The target was 2-phospho-L-lactate guanylyltransferase, with this sequence: MRRYAIAVMARAPEPGRVKTRLVPPLSCECAANLYRCLLLDKLLQVAGLTDIDPYLAYTPLEARPSMLALLPDGFTLIPQAGSTLGDRLHRLSAILLERGHQAVILIDSDSPTLPTPYLLDAVKQLQGGTTDLVLGPTDDGGYYLIGLKRPCRALFDDIPWSSQTVLNETLHRATAQRLQVAVLPPWFDVDTPDDLTRLQRDLATAGAAIAPHTRRFLFG

The starting binder was a 63-residue minibinder: MIKKLPKKFLKLVKEYLRLMRKAHKNGNSELMEKIQEKFRKLQDKFNKEFDKLDKLEKKRKKR

Structure prediction before any mutation:
């Protein structure tokens, strides 16, 4: 059996295509540069983990050369496929499980201060034998992390991805599918100006090693 | 009986998230750890109950 896979879900950090809810007050270029820092810090966090196989799962397909330039040593680059976020999450999880990984964790690239112990707990929960699904909730009603041992399309089909109900709908479907679920502590994604203010406050009191690219961008 | 388990679990998670978000907002990491430990025990109890009911339901359907 192959080790556990962790795939960082990312969009190419292009102006006008990422973090558009931060424009205003940021320029499109500044918002894209901020997102690039968030992504690099997530990649750094995952790169520091042992006994996992790390992936960078990118979109759009034509961004492969620029995403290769960001790829840390030891990571595998893989494109996201599908028209909806649900399609992309399902197909990616299914592909990685079919490669023989014992479980797959899909994690967003928008939570640069996520405590590393939460990510380690996700791996531990999936190793434990009774947990079928791990979810890391965001404060806005979604999740920053989903971990699976087997493909389960029902978790992803027809989810209202822009809504505050995503986590609750996913949990409801998981228990209807008779999956045993572990829920991690909640955290926040950086998406709106209020989130950016919260991020700056958290980094002002956090250790200097936390989110170093984002810290340099915001304070440097 | 098993049909009601999703709603029961959602209530448990909703309360957990409410407590954790409040503790996080207040910067109380020790309280967050205590809340997480308590929730883990409740999750384990729920999962055991769920597994028992699921096995009974599968036996009933086989007949």
């Amino acid at each position: 059996m192959r080790r556990y896979a962790i795939a960082v879900m990312a969009r190419a950090p292009e102006p006008g295509r990422v973090k558009t809810r931060l424009v205003p007050p940021l320029s499109c270029e500044c918002a894209a540069n901020l997102y690039r820092c968030l992504l690099l810090d997530k990649l750094l966090q995952v790169a520091g983990l042992t006994d996992i196989d790390p992936y960078l799962a990118y979109t759009p397909l034509e961004a492969r050369p620029s995403m290769l330039a960001l790829l840390p040593d030891g990571f595998t680059l893989i494109p996201q496929a599908g028209s909806t976020l649900g399609d992309r999450l399902h197909r990616l999880s299914a592909i990685l499980l079919e490669r023989g990984h014992q479980a797959v964790i899909l994690i967003d690239s928008d939570s640069p201060t996520l405590p590393t112990p939460y990510l380690l707990d996700a791996v531990k929960q999936l190793q434990g034998g009774t947990t079928d699904l791990v979810l890391g909730p965001t404060d806005d009603g979604g999740y920053y992390l989903i971990g699976l041992k087997r493909p389960c399309r029902a978790l992803f089909d027809d989810i209202p991805w822009s809504s505050q109900t995503v986590l609750n709908e996913t949990l409801h479907r998981a228990t209807a599918q008779r999956l045993q679920v572990a829920v991690l502590p909640p955290w926040f994604d950086v998406d709106t100006p209020d989130d950016l203010t919260r991020l700056q406050r958290d980094l002002a009191t956090a250790g200097a090693a936390i989110a170093p690219h984002t810290r340099r961008f915001l304070f440097g | 009986m098993i049909k009601k388990l999703p709603k029961k679990f959602l209530k448990l998670v909703k309360e957990y998230l409410r407590l954790m978000r409040k503790a996080h907002k207040n910067g109380n990491s020790e309280l967050m750890e205590k809340i997480q430990e308590k929730f883990r025990k409740l999750q384990d109890k729920f999962n055991k109950e769920f597994d028992k009911l699921d096995k009974l339901e599968k036996k009933r359907k086989k007949r």

The site ran from a target helix bearing Leu171, His172 and Thr175, past Arg178, and along a strand containing Val183 to a loop of Pro185, Pro186 and Trp187. Two binder helices lay across it, the first contributing residues such as Phe9, Val13 and His24, the second Gln36, Phe39 and Asp54. Residues numbered above 100 belong to the target, and all others to the binder. Every structure and binding effect described here was inferred by computation, and none was observed experimentally.

The first candidate had glutamate in place of Arg21 and threonine in place of Gln43, and was a poorer predicted binder than the starting design. Arg21 had formed a salt bridge with Asp139 and a hydrogen bond to the Thr138 backbone, whereas glutamate brought negative charge up to Asp139. The shorter Thr43 lost glutamine's hydrogen bond to the Val183 backbone. Either change could have contributed.

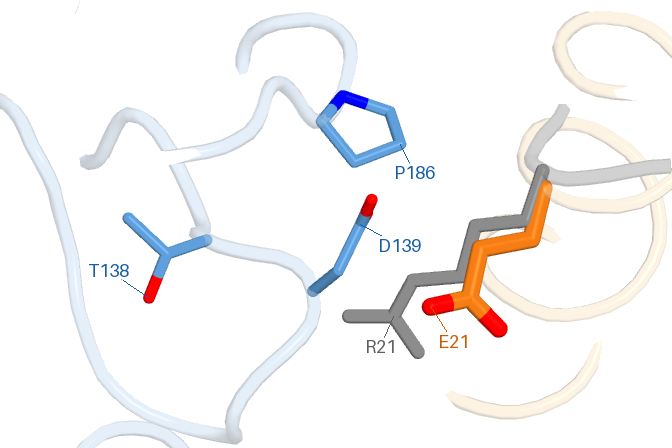
Glutamate in place of Arg21 near Thr138, Asp139 and Pro186, with the old side chain gray, the new one orange and target residues blue. In every panel, a dashed line is a polar contact in that particular model; only those that persist from model to model count as bonds in the text.

Lysine in place of Gln36, on the second helix, was predicted to be very harmful. Glutamine had rested against Pro185, and with lysine no reliable binding arrangement emerged. That one contact did little to explain so large an effect.

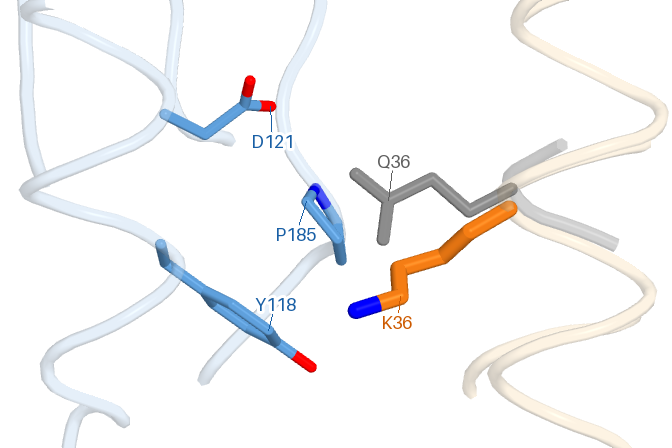
Lysine in place of Gln36, with Tyr118, Asp121 and Pro185.

Isoleucine in place of both Pro6 and Leu10, with alanine in place of Leu17, gave a better predicted binder. Ile6 kept proline's contacts with His172 and Thr175, while Ile10 held Asn168 and Leu171 but left His172. Leu17 had touched Pro137 and Pro186, whereas Ala17 met Val183. The binder shifted, Phe9 lost its packing, and Lys14 gained a hydrogen bond to Asn168. A smaller residue 17 may have let the helix settle differently, though no mutation was tested alone. This became the parent sequence, the best design so far and the basis for further changes.

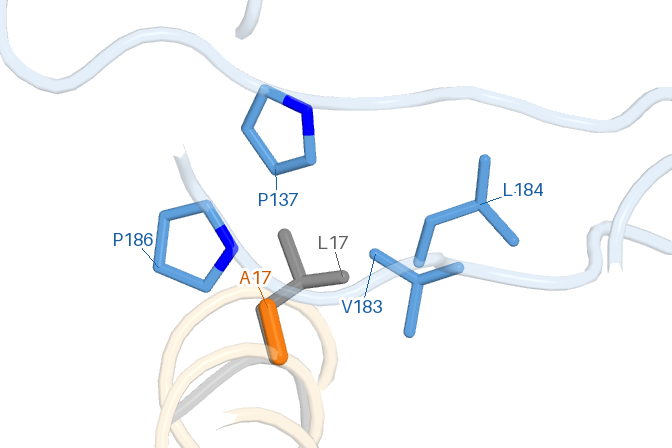
Alanine in place of Leu17 near Pro137, Val183 and Pro186, with the old binder laid onto the new pose.

Lysine in place of Arg21 was predicted to be helpful, and was carried forward. Both side chains lay against Pro185, Pro186 and Trp187, and lysine even brought its charge near Arg198. Nearby, the binder's His24 gained contact with Pro185 and a hydrogen bond to Asp121, a partner that Gln36 lost. The slimmer lysine perhaps helped by letting its neighbours rearrange.

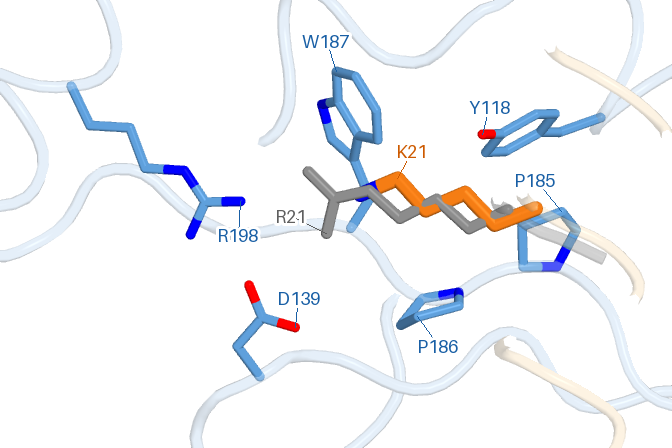
Lysine in place of Arg21, with Pro185, Pro186, Trp187 and Arg198.

The next candidate had alanine in place of Val13, aspartate in place of Ala17 and arginine in place of His24. It was a far poorer predicted binder and could not be placed confidently on the target. Val13 had touched Leu171 and Val183, Ala17 had touched Val183, and His24 had nestled among Pro117, Tyr118, Asp121 and Pro185. Thinning a hydrophobic contact, putting charge beside it and replacing a compact ring were all plausible costs.

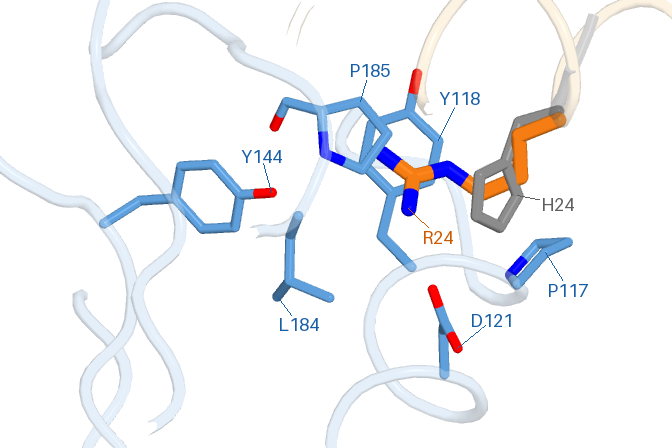
Arginine in place of His24 near Pro117, Tyr118, Asp121 and Pro185, with the variant laid onto the earlier pose.

Lysine in place of Gln36, asparagine in place of Arg40 and glutamate in place of Asp54 were together predicted to be harmless, but no better, so the parent sequence stayed. Residue 36 still touched Gln125, but traded a hydrogen bond to the Val183 backbone for a salt bridge with Asp121. Residue 40 left Thr130 and only grazed Gln180, while Glu54 preserved the salt bridge with Arg178. Lys36 was thus tolerated here, in a different setting from its earlier test.

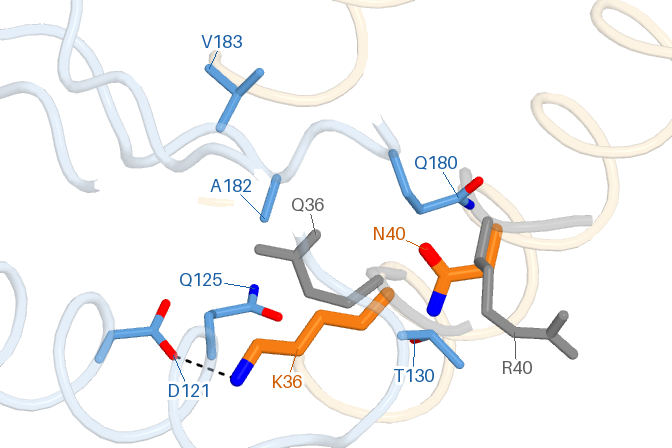
Lysine in place of Gln36 and asparagine in place of Arg40, with Asp121, Gln125, Thr130, Gln180 and Val183.

With glutamine in place of Val13 and arginine in place of Lys21, the candidate was a much poorer predicted binder. Gln13 kept Val183 but lost Leu171, and Arg21 kept Trp187 but lost both prolines. The binder shifted, breaking the hydrogen bond from Lys14 to Asn168. A polar amide probably suited the hydrophobic patch badly, though the arginine may have shared the blame.

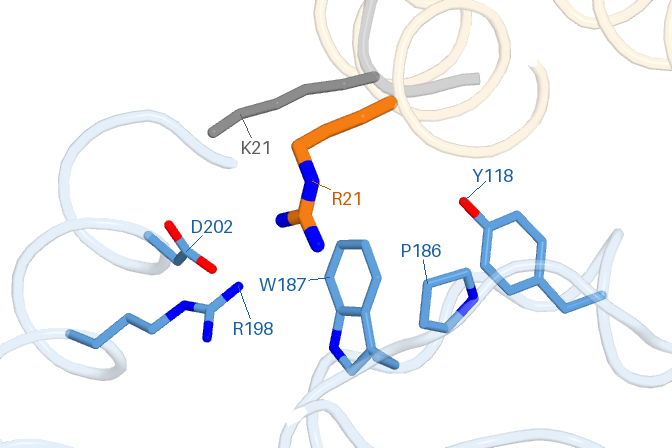
Arginine in place of Lys21 near Pro186, Trp187 and Arg198, with the old binder laid onto the new pose.

Glutamine in place of His24 and glycine in place of Asp54 were predicted to be very harmful as a pair. The binder took a different position, with Gln24 leaving histidine's niche to touch Trp187 and hydrogen-bond to Arg198 and Asp202. Glycine, which has no side chain and tends to destabilize helices, gave up the salt bridge with Arg178. The new hydrogen bonds apparently could not offset these losses.

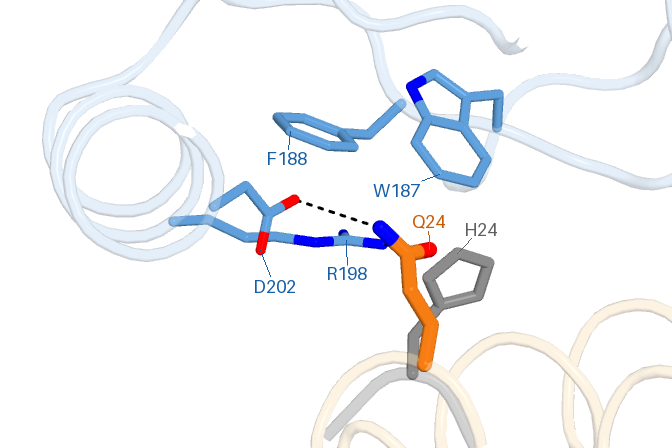
Glutamine in place of His24 near Trp187, Arg198 and Asp202, with the old binder laid onto the new pose.

Tyrosine in place of Asn47, on the second helix, made a poorer predicted binder. Asparagine had scarcely reached Gln180, while tyrosine packed against Gln180 and Val181 and hydrogen-bonded to the Val181 backbone. However, the binder shifted, so that Lys14 lost Asn168, and Met20 and Lys21 lost Pro185. The local gain seemed to come at the first helix's expense.

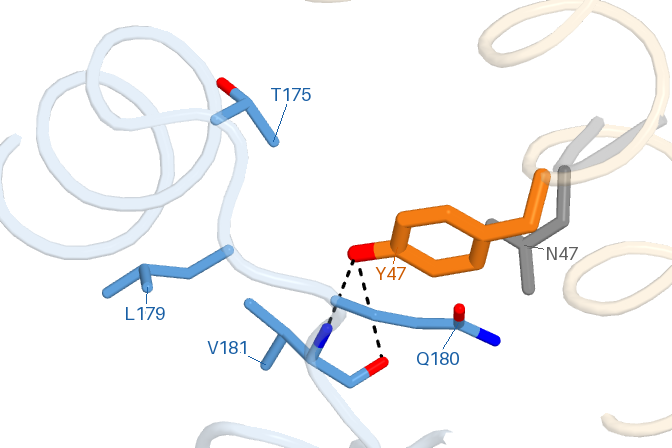
Tyrosine in place of Asn47 near Thr175, Gln180 and Val181, with the old binder laid onto the new pose.

Arginine in place of Lys38 was predicted to be harmless, with no gain, and was not kept. Neither side chain made lasting contact with the target, and the swap preserved the charge.

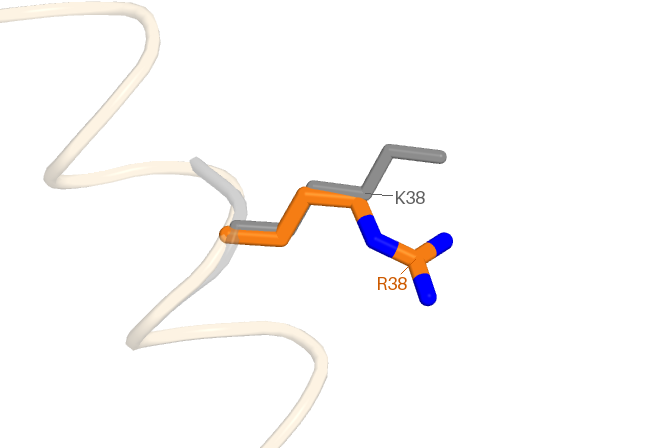
Arginine in place of Lys38, with no target residue close enough to be drawn.

Another candidate had tyrosine in place of Ile6, lysine in place of His24 and asparagine in place of Gln36. It was a far poorer predicted binder, with no dependable model of the complex. Ile6 had touched His172, His24 had bonded to Asp121, and Gln36 had reached the Val183 backbone. Extra bulk, a missing ring or a shorter reach could each have been responsible.

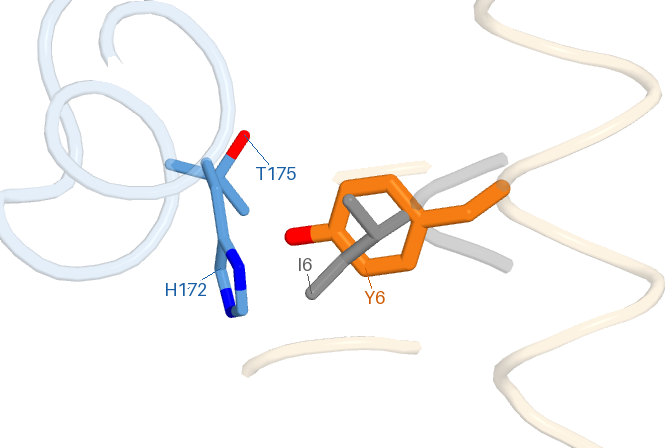
Tyrosine in place of Ile6 near His172 and Thr175, with the variant laid onto the earlier pose.

Glutamate in place of Gln36 was predicted to be very harmful on its own. It hydrogen-bonded to Gln125, but lost the bond to the Val183 backbone and put negative charge near Asp121. The binder's Phe39 and Arg40 also lost their packing. Glutamate has nearly glutamine's shape but lacks its hydrogen-bond donor, so repulsion and the lost bond were the likely causes.

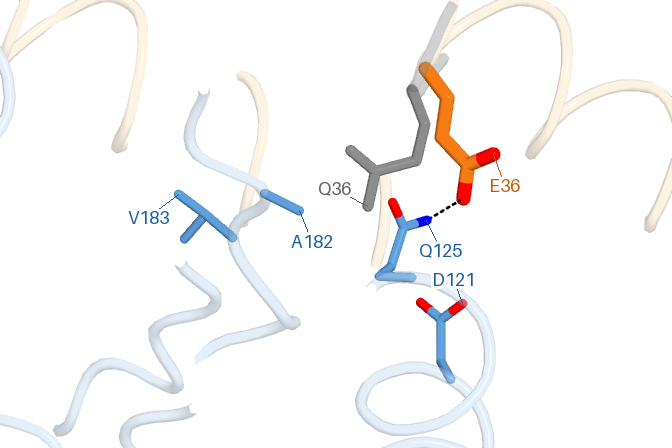
Glutamate in place of Gln36, with Asp121, Gln125 and Val183.

Valine in place of Phe9, with glutamine in place of Arg40, yielded a much poorer predicted binder whose position on the target was uncertain. Phe9 had only brushed Leu171 and Thr175, and Arg40 had rested on Thr130. Such modest contacts did not explain the result, although Phe9 may also have supported the binder's own fold.

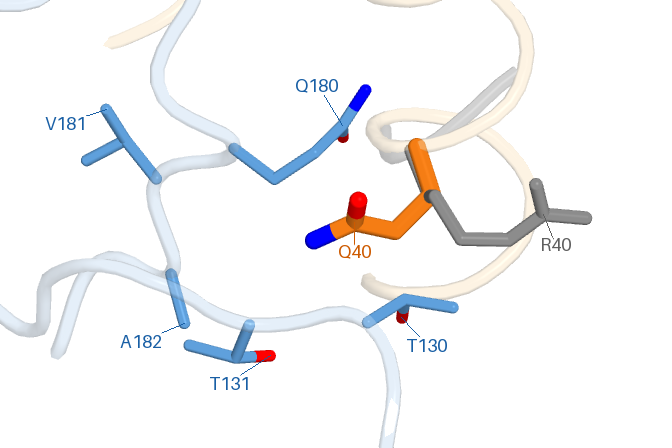
Glutamine in place of Arg40, with Thr130, Gln180 and Val181.

Glutamine in place of Lys21 and phenylalanine in place of His24 were jointly predicted to be harmless, and the parent sequence stood. Gln21 kept both prolines, left Trp187, added a hydrogen bond to the Pro186 backbone and removed the charge near Arg198. Phe24 lay against Pro115, Pro117 and Tyr118, while Gln36 took over the bond to Asp121. This suggested that another flat ring could serve at position 24.

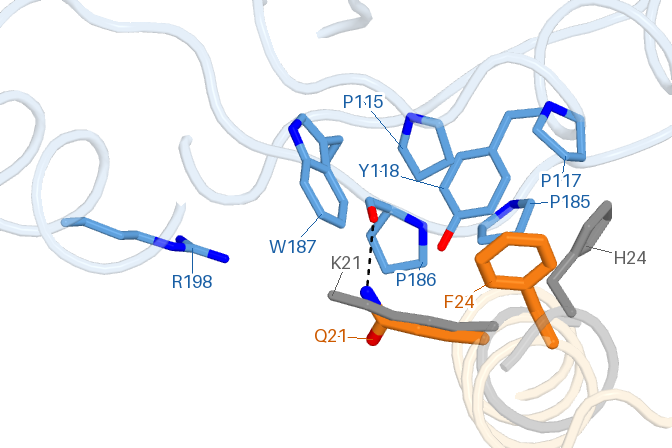
Glutamine in place of Lys21 and phenylalanine in place of His24, with Pro115, Pro117, Tyr118, Pro185 and Pro186.

Valine in place of Ala17 and arginine in place of Gln36 were predicted to be very harmful together. Arg36 kept the bond to the Val183 backbone and added a salt bridge with Asp121. Residue 17, however, moved from Val183 to Pro137 and Pro186, where the original leucine had been. The binder shifted and contacts from Val13, Lys14 and Met20 disappeared, perhaps because the added bulk displaced the first helix.

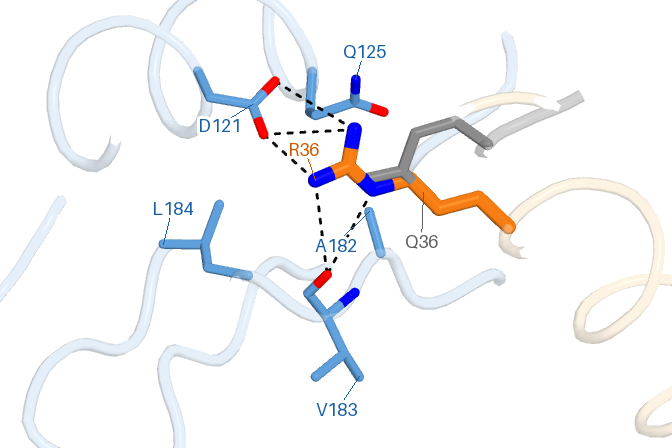
Arginine in place of Gln36, with Asp121, Gln125 and Val183.

A candidate with arginine in place of Lys21 and tyrosine in place of Phe39 was a far poorer predicted binder, and no trustworthy placement was found. Lys21 had lain along the Pro185 loop, and Phe39 against Val183. Arginine again failed to improve on lysine, but a hydroxyl in a nonpolar contact could equally have been the cause.

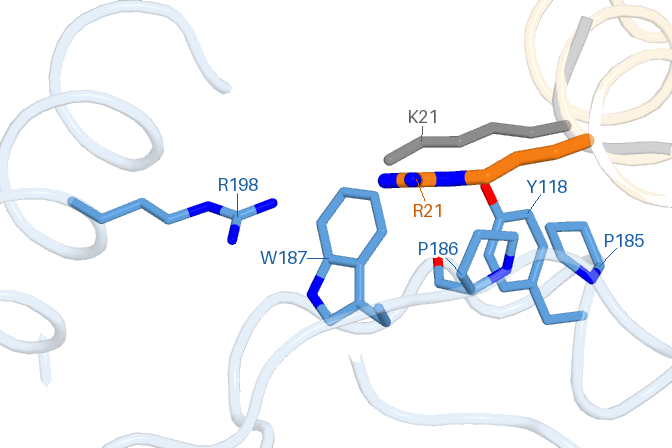
Arginine in place of Lys21 near Pro185, Pro186, Trp187 and Arg198, with the variant laid onto the earlier pose.

Tyrosine in place of Asn47, together with glutamate in place of Asp54, was predicted to be helpful, and both entered the parent sequence. Where asparagine had just reached Gln180, tyrosine now packed against Thr175, Arg178 and Leu179 and hydrogen-bonded to the Leu179 backbone. Glu54 kept the salt bridge with Arg178, and the binder's Phe9 gained contact with Thr175 as Phe50 lost it. Since tyrosine alone had been unfavorable, the longer acid may have held Arg178 in a way that accommodated the ring.

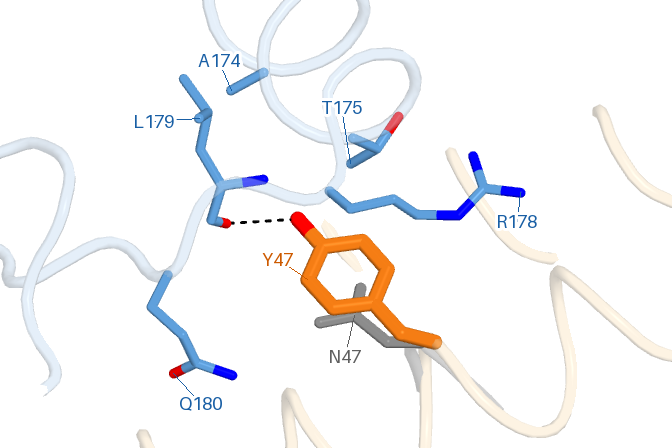
Tyrosine in place of Asn47, with Thr175, Arg178, Leu179 and Gln180.

Methionine in place of Phe9 and isoleucine in place of Val13 gave a poorer predicted binder. Met9 still touched Thr175, and Ile13 still touched Leu171 and Val183. Ile6 and Ile10 gained contacts, but Ile10 lost Asn168 and His24 lost its bond to Asp121. Small changes in shape may have been transmitted along the helix.

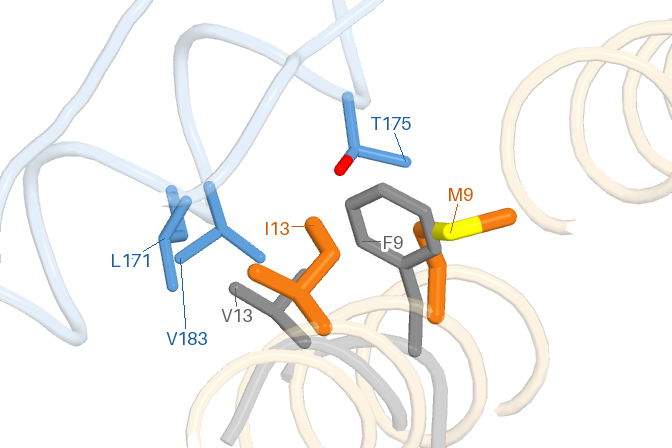
Isoleucine in place of Val13 and methionine in place of Phe9, with Leu171, Thr175 and Val183.

The best design overall therefore carried Ile6, Ile10, Ala17, Lys21, Tyr47 and Glu54. It was a far better predicted binder than the starting design, with a confidently modelled interface and this sequence: MIKKLIKKFIKLVKEYARLMKKAHKNGNSELMEKIQEKFRKLQDKFYKEFDKLEKLEKKRKKR

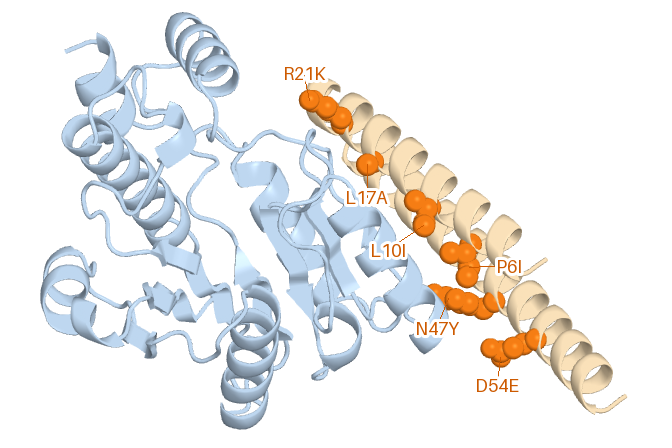
The whole final complex, with the target pale blue, the binder pale orange and the side chains that differ from the start as orange spheres.

For this target, the predictions favored compact nonpolar side chains on the first helix, with Ile6, Ile10, Val13 and Ala17 spanning His172, Leu171 and Val183, Phe9 beside Thr175, and Lys14 bonding to Asn168. They preferred lysine to arginine at position 21 on the proline loop, and a ring at position 24 beside Pro117 and Tyr118. On the second helix they favored Gln36 bonding to the Val183 backbone, an acid at position 54 facing Arg178, and Tyr47 when paired with Glu54.

They argued most directly against negative charge at position 36, near Asp121. From combined mutations, they also cautioned against polar residues at position 13, bulk or charge at 17, and loss of the ring at 9 or 24. A new contact was not enough to improve predicted binding when it came with the loss of several others along the first helix.